# Side-chain swaps in a nanobody against holo-[acyl-carrier-protein] synthase

The target is bacterial holo-[acyl-carrier-protein] synthase: MVVGVGIDICENDRISEMLGKYKERFLNRVFTPEEVSYCLKKKDPIPHLAARFAVKEAFIKALGMRRDLTISYRDVGLKGSEGKKDIHVTGKLAEMLETKTVSSVHFSISHARDYSNACVILERG

The starting nanobody, numbered sequentially, is: QVQLQESGGGLVQAGGSLRLSCAASGSTEGWNALTWYRQAPGKQREWVATMRSGGVLAYASSVEGRFTLSRDNAKNTVYLQMNSLKPEDTAVYYCNLKIGRDQYWGQGTQVTVSS

Computed backbone of the complex, before any changes:
């Protein structure tokens, strides 16, 4: 049974603007060290950062939650090896998955020249 | 029928590392989640980490950054890499596999972290 769906689309230019204005402060506040390391190895990091931001937003929306002082974008992030990426979750977001008895989570990401997006689906039983 | 076997527990000094294994025998097709729990003497069972089908891994705040889940599909085994261990991590660790409405439990493996 599907118990949550989240989708987010992120303009790559908004990520570029935030990075230019706030630099490392933006990266460290929004992304995990693993996400930063992965994305900065890319020739153009911006679409990859935007996709990860979209994952965070989509995940939070799927849980029916809003980011606030108790929830950090760093509490959810992508991590993984070649050809296999997983969402790693901790904090209140991870607790909510347990509280809602979510048994399965599915996600997909995509990015193009101007946009990146993510979809997250939560299932119970 | 699925049977789970934990291994890799033991005695380790604080700051050390251990890797727990949860090996499944039988078909795990249609699996939803594999979860590690731990139980210290006189305490209730505590959720540690869950690997969900679809590629989402969740960690309790007390272990985040120190414990990492991984999977070897060829061996039908899920691992819990435990780094920077603390005496508070001392417990019997259990794995639980959920397939649809069914749940399967291993027998547990003891982890003891000395100061």
């Amino acid at each position: 049974m599907v118990v949550g769906v989240g989708i987010d689309i992120c303009e790559n230019d908004r990520i570029s603007e935030m990075l230019g204005k706030y630099k490392e402060r933006f990266l460290n506040r929004v992304f995990t060290p693993e996400e930063v390391s992965y994305c900065l190895k890319k020739k153009d990091p911006i679409p990859h950062l935007a996709a990860r931001f979209a994952v965070k937003e989509a995940f939070i929306k799927a849980l029916g939650m809003r980011r606030d002082l108790t929830i950090s974008y760093r509490d959810v992030g992508l991590k993984g090896s070649e050809g296999k990426k997983d969402i790693h979750v901790t904090g209140k977001l991870a607790e909510m998955l347990e509280t809602k008895t979510v048994s399965s989570v599915h996600f997909s990401i995509s990015h193009a020249r101007d946009y990146s997006n993510a979809c997250v689906i939560l299932e119970r039983g | 029928q699925v049977q789970l076997q934990e291994s890799g527990g033991g005695l380790v000094q604080a700051g050390g590392s251990l890797r727990l294994s949860c090996a499944a025998s039988g078909s795990t097709e249609g699996w939803n989640a594999l979860t590690w729990y731990r139980q210290a003497p006189g305490k209730q069972r505590e959720w540690v980490a869950t690997m969900r089908s679809g590629g989402v891994l969740a960690y309790a705040s007390s272990v985040e950054g120190r414990f990492t889940l991984s999977r070897d599909n060829a061996k039908n085994t899920v691992y819990l890499q435990m780094n920077s261990l603390k005496p508070e991590d001392t417990a019997v660790y259990y794995c639980n596999l959920k397939i649809g409405r069914d749940q399967y439990w291993g027998q547990g493996t003891q982890v003891t972290v000395s100061s």

Every structure and outcome here is computational: a prediction, not an assay, decides each verdict.

## Trial 1: Thr50→Asn

Thr50, in the binder's CDR2 loop, hydrogen-bonds to Glu98 on a target helix. The predicted verdict on the Asn variant is inconsequential. Asparagine keeps that bond, so either small polar group seems to serve. The parent sequence, the best so far, stays.

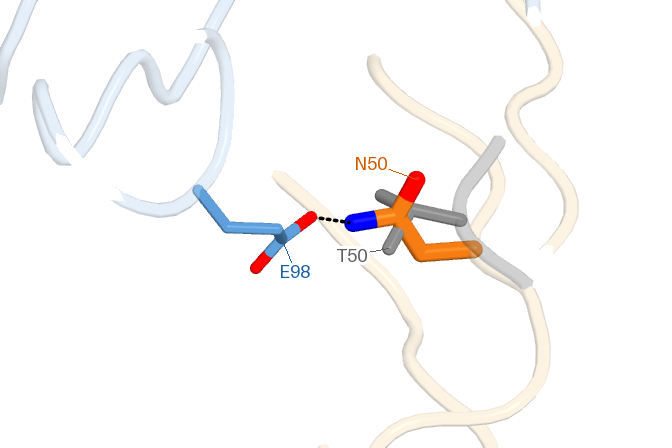
Thr50→Asn beside target Glu98, with the old side chain gray, the new one orange and the target blue. In every panel, a dashed line is a polar contact in that particular model; the discussion ignores those that don't recur across predictions.

## Trial 2: Asn32→Gln, Ser53→Lys, Gly55→Tyr, Lys98→Asp

Binder Asn32 (CDR1) and Ser53 (CDR2) hydrogen-bond to target Ser104, Gly55 pairs with target Ile87's backbone, and binder Lys98 (CDR3) has no steady partner. Against the target, these swaps are predicted to be strongly unfavorable. No reliable pose emerges. Added bulk may crowd the target's strands, but no single swap can be blamed.

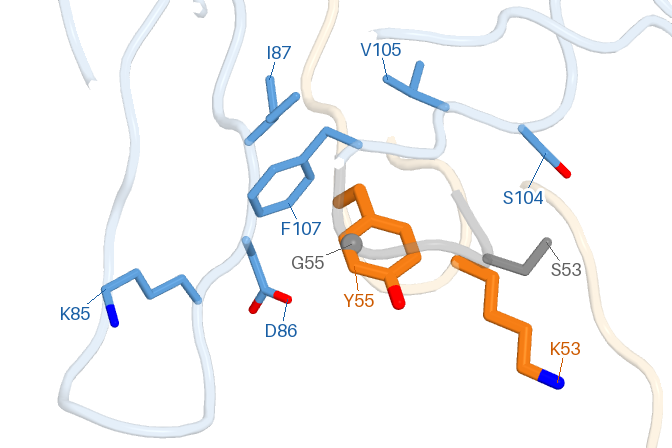
Gly55→Tyr and Ser53→Lys near target Asp86, Ile87, Ser104 and Val105.

## Trial 3: Ser53→Thr, Ala58→Met

Binder Ser53 also pairs with target Val105's backbone, while Ala58 rests on the target's helical Ala94. I'd call this pair a heavy loser for predicted binding. The placement becomes uncertain; a long methionine may not fit against the helix, though threonine could contribute.

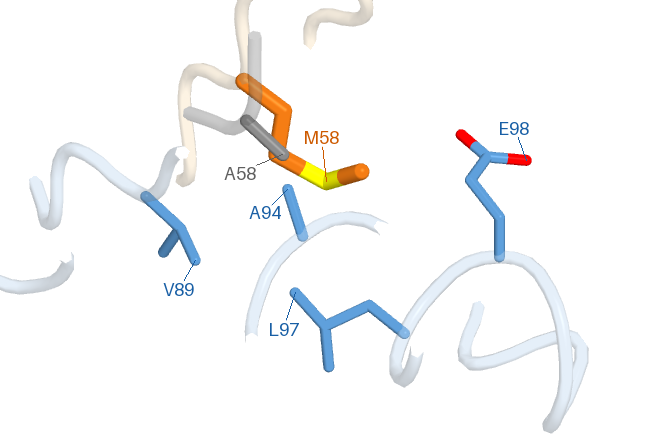
Ala58→Met near target Val89, Ala94, Leu97 and Glu98.

## Trial 4: Val56→Ile

Binder Val56 nestles among the target's hydrophobic Phe59, Ile87 and Val105. With isoleucine here, predicted affinity falls sharply. The model no longer settles on a pose, suggesting little room for even one more carbon.

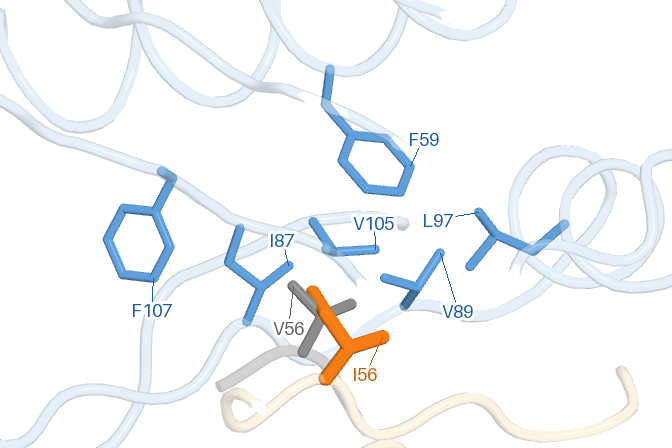
Val56→Ile among target Phe59, Ile87, Val105 and Phe107.

## Trial 5: Arg52→Leu, Leu57→Tyr

Binder Arg52 forms a salt bridge with target Glu98, and Leu57 lies against target Asp86 and His88. The computed verdict on this change is neutral for binding. Tyr57 keeps leucine's contacts, and Leu52 meets target Val102 and Ser103, but the bridge and nearby hydrogen bonds vanish. The bridge looks dispensable, unless tyrosine offsets its loss. The parent sequence is unchanged.

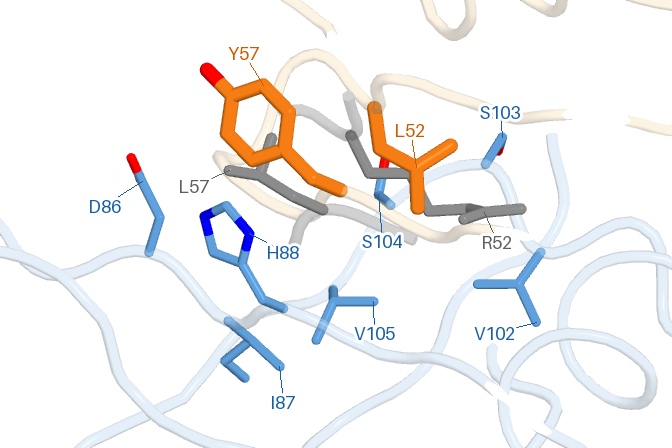
Arg52→Leu and Leu57→Tyr beside target Asp86, His88, Val102 and Ser103.

## Trial 6: Ala33→Ser, Gly54→Ser

Binder Ala33 grazes target Ser103, and Gly54 skims the strand from Val105 to Phe107. The double serine variant is predicted to be severely detrimental. It yields no trustworthy pose, which such light contacts do not explain.

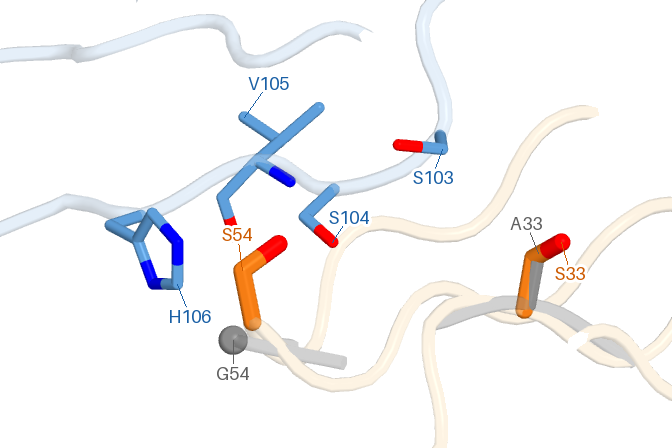
Gly54→Ser and Ala33→Ser, overlaid on the parent's pose, beside target Ser103 to His106.

## Trial 7: Leu57→Phe

Besides touching target Asp86 and His88, binder Leu57 makes backbone hydrogen bonds to Ile87 and Val89. For this target, phenylalanine is computed to be favorable. The partners are unchanged, but a flat ring probably covers them better. This variant becomes the parent sequence.

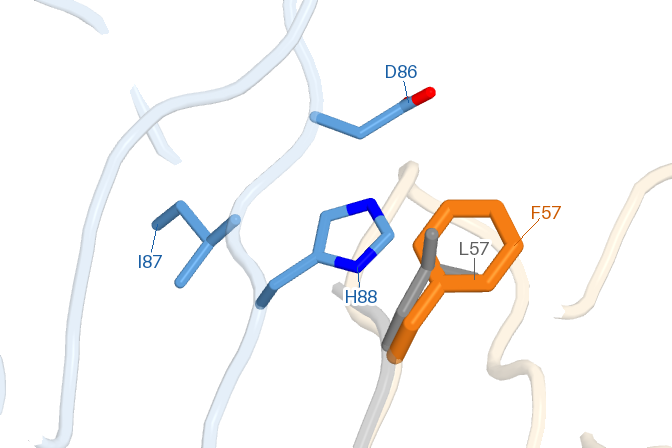
Leu57→Phe against target Asp86, Ile87 and His88.

## Trial 8: Ala33→Ser, Ala58→Ser

These binder alanines brush target Ser103 and rest on target Ala94, respectively. I'd call the pair a winner for predicted binding. Ser33 sits closer against Ser103, Ser58 additionally reaches target Val89, and the binder's framework Trp47 gains a hydrogen bond to target Glu98. Slightly larger side chains may fill small gaps. Both carry forward, casting suspicion on Gly54→Ser in trial 6.

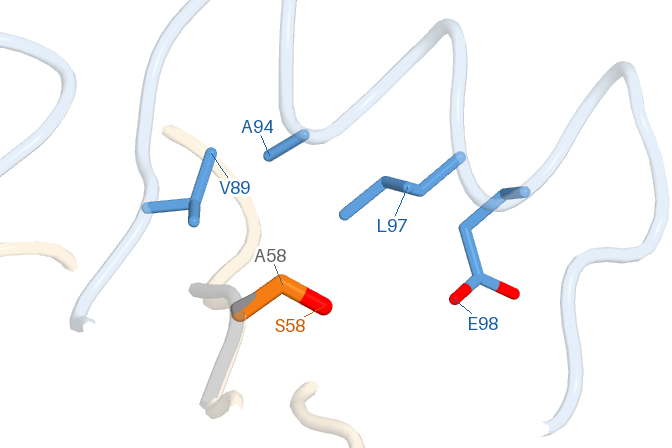
Ala58→Ser near target Val89, Ala94, Leu97 and Glu98.

## Trial 9: Phe57→Ala

Binder Phe57 covers target Asp86 and His88. When it is trimmed to alanine, expected affinity drops steeply. No dependable pose remains. Alanine can make the same backbone bonds, so the pairing apparently needs side-chain support.

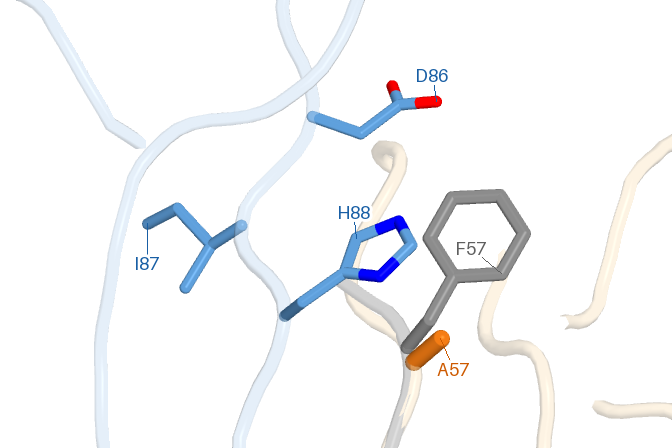
Phe57→Ala beside target Asp86, Ile87 and His88.

## Trial 10: Arg52→His, Ser53→Ile, Gly54→Leu, Gly100→Asn

Binder residues 52 to 54 line the target's Val102 to Phe107 stretch, and Gly100 (CDR3) grazes the target's terminal Gly125. The predicted verdict is strongly destabilizing for binding. The docking is unresolved; three consecutive swaps may distort the CDR2 turn.

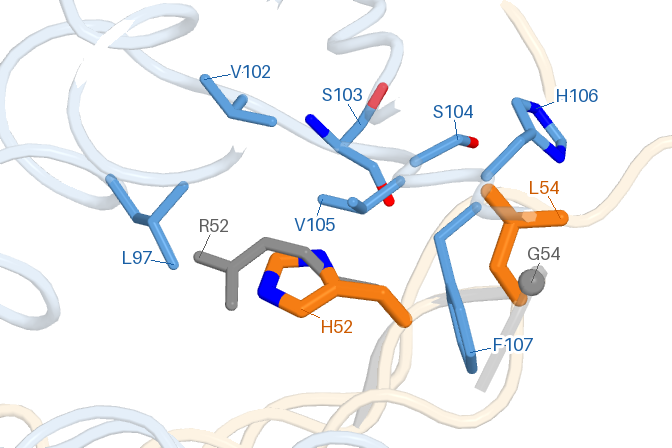
Arg52→His and Gly54→Leu, overlaid on the parent's pose, along target Val102 to Phe107.

## Trial 11: Asn32→Asp, Ser33→Thr, Tyr59→Lys, Gly100→Asn

Binder Asn32 and Ser33 touch target Ser103, Tyr59 lies against target His88 and Thr90, and Gly100 is peripheral. This variant comes out as detrimental in the prediction. Lys59 holds on only through its backbone, and Asp32 lacks the bond to target Ser104. Either loss could matter.

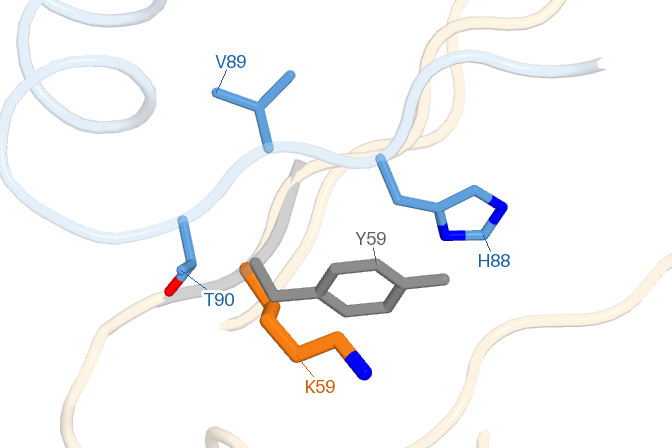
Tyr59→Lys beside target His88, Val89 and Thr90.

## Trial 12: Ser53→Ile, Phe57→Trp, Tyr59→Val, Gly100→Leu

Binder Phe57 and Tyr59 both contact target His88, Ser53 bonds to target Ser104, and Gly100 sits at the rim. The combination is modelled as highly unfavorable. No convincing complex forms, perhaps because one ring grows while the other disappears, though the swaps cannot be separated.

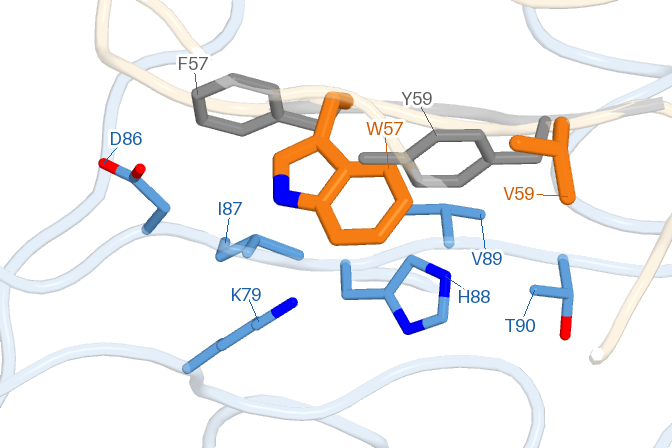
Phe57→Trp and Tyr59→Val along target Asp86 to Thr90.

## Trial 13: Asn32→Lys, Ser53→Asp, Gly54→Arg, Phe57→Leu

Binder Asn32 and Ser53 share target Ser104, Gly54 skims target His106, and Phe57 spans target Asp86 and His88. I'd call this set a loser for predicted binding. Arg54 gains a hydrogen bond to His106, but Leu57 misses Asp86 and Asp53 loses the backbone bond to target Val105. Undoing trial 7 plausibly contributes.

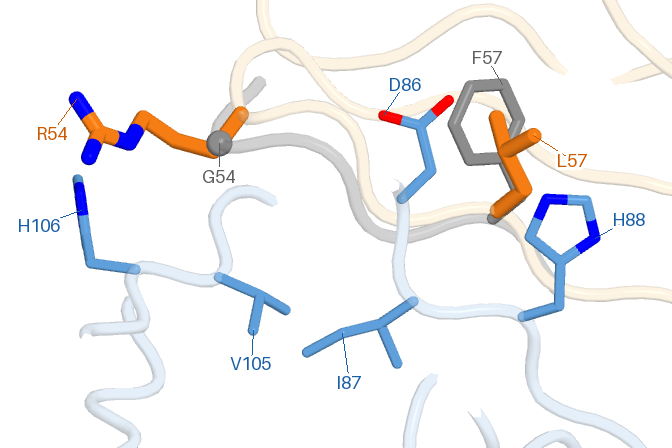
Phe57→Leu and Gly54→Arg near target Asp86, His88, Val105 and His106.

## Trial 14: Gly55→His, Val56→Ile, Phe57→Ile, Gly100→Asn

Binder residues 55 to 57 run along the target's Ile87 strand, with Val56 reaching target Phe59 and Phe107; Gly100 hardly participates. With these swaps, computed affinity falls a long way. His55 adds a bond to target Asp86, but Ile56 loses both phenylalanines. Trials 4 and 7 suggest that both isoleucines are costly.

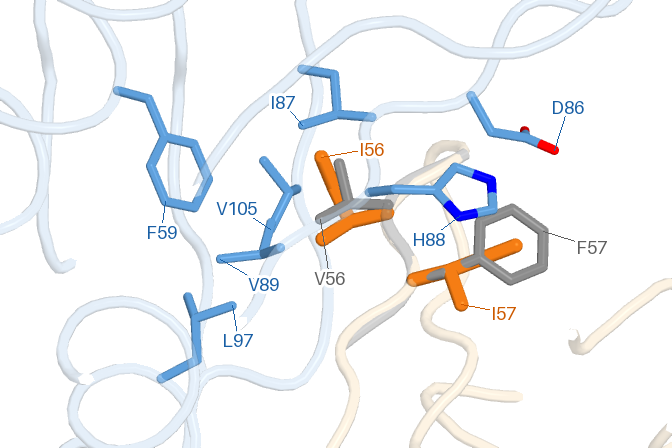
Phe57→Ile and Val56→Ile near target Phe59, Ile87, His88 and Val105.

## Trial 15: Arg52→Met

Binder Arg52 touches target Leu97 and Val102 to Ser104 while bridging to Glu98. The computed verdict on methionine is destabilizing for binding. It keeps much of the packing and reaches target Val105, but the bridge goes, as does binder Ser53's backbone bond. A flexible chain perhaps repays too little of that loss, so the parent sequence keeps arginine.

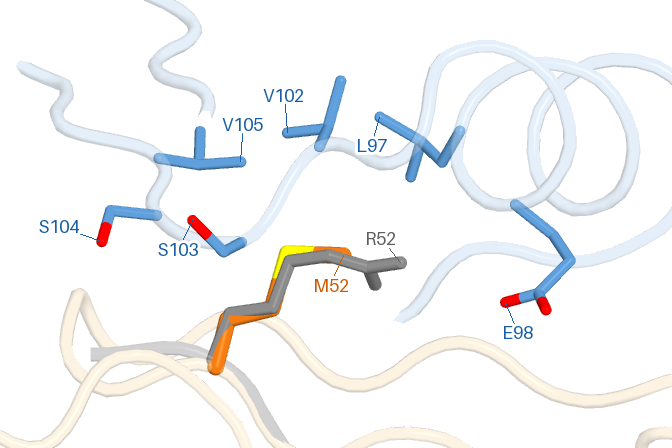
Arg52→Met among target Leu97, Glu98 and Val102 to Val105.

## Trial 16: Arg52→Phe

Binder Arg52 offers both a charge for target Glu98 and a hydrogen bond to target Val102's backbone. The Phe variant is predicted to be beneficial. Its ring lies along target Val102 to Val105, although these polar links and several neighboring ones disappear. A broad, rigid face seems to compensate where methionine does not. Phe52 joins the parent sequence.

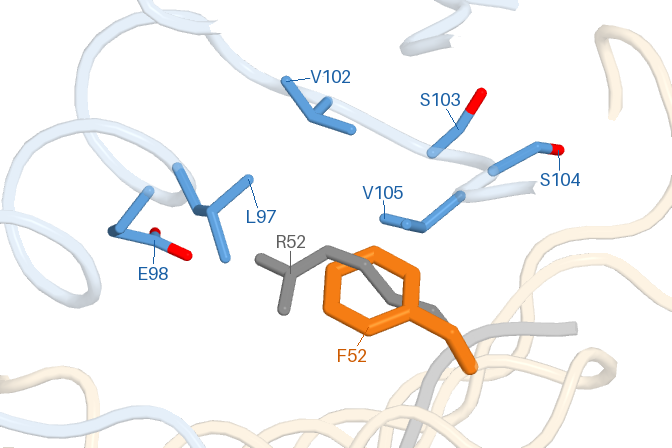
Arg52→Phe among target Leu97, Glu98 and Val102 to Val105.

## Trial 17: Glu29→Phe, Asn32→Lys, Ser53→Asn, Gly54→Arg

Binder Glu29 (CDR1) and, by now, Ser53 lack steady partners; Asn32 bonds to target Ser104, and Gly54 grazes target Val105 and Phe107. The predicted effect is favorable. Lys32 reaches the backbone of target Gly125, where the chain's end may suit a positive charge. Arg54 makes only glancing contact, and Phe29 and Asn53 none that persists. Credit cannot be divided, and all four carry forward.

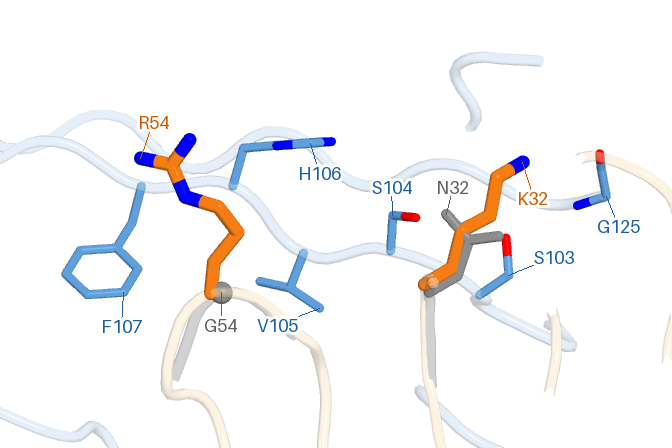
Asn32→Lys and Gly54→Arg near target Ser103 to Phe107 and Gly125.

## Trial 18: Lys32→His, Phe52→Val, Arg54→Leu, Lys98→His

Binder Lys32 bonds to target Gly125 and Phe52 covers target Val102 to Val105, while binder Arg54 and Lys98 touch only lightly. I'd call these swaps a major loser for predicted binding. The pose becomes unreliable, possibly because valine cannot replace the ring's surface, though the other swaps may share the blame.

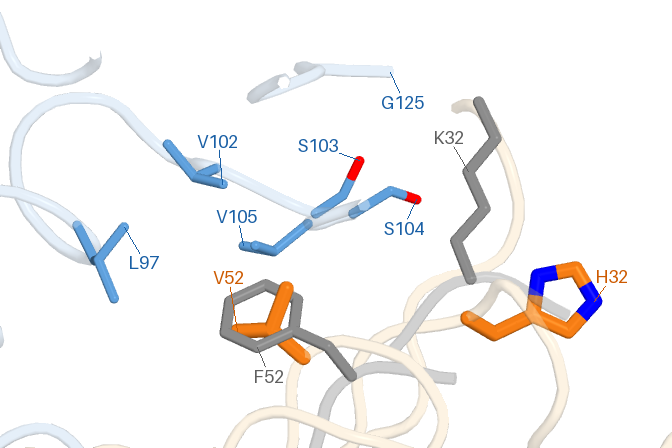
Phe52→Val and Lys32→His near target Val102 to Val105 and Gly125.

## What this target wants

The best design comes from trial 17 and is predicted to bind far better than the start, in a confidently modelled complex: QVQLQESGGGLVQAGGSLRLSCAASGSTFGWKSLTWYRQAPGKQREWVATMFNRGVFSYASSVEGRFTLSRDNAKNTVYLQMNSLKPEDTAVYYCNLKIGRDQYWGQGTQVTVSS

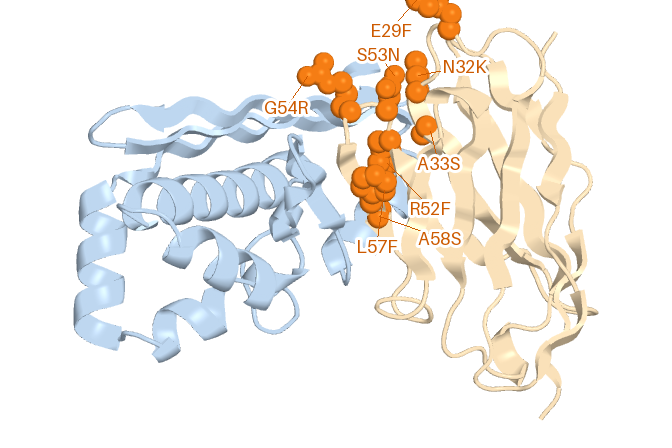
The final complex, with the target pale blue, the binder pale orange and changed side chains as orange spheres.

The predictions favor a CDR2 whose backbone, at binder Gly55, Phe57 and Tyr59, pairs with target Ile87 and Val89. Its side chains should supply phenylalanine at 57 over target Asp86 and His88, phenylalanine at 52 along target Val102 to Val105, and valine at 56 against target Phe59, Val105 and Phe107. Tyr59 appears worth keeping against target His88 and Thr90.

Around that core, serines at binder 33 and 58 and lysine at 32 are favored, though only as parts of combined swaps. The binder's framework Tyr37 and Trp47 meet target Glu98 without needing a salt bridge.

The predictions argue against isoleucine at 56, alanine at 57 and methionine at 52. Changes at 55 and branched side chains at 53 also warrant caution, although they appear only alongside other swaps.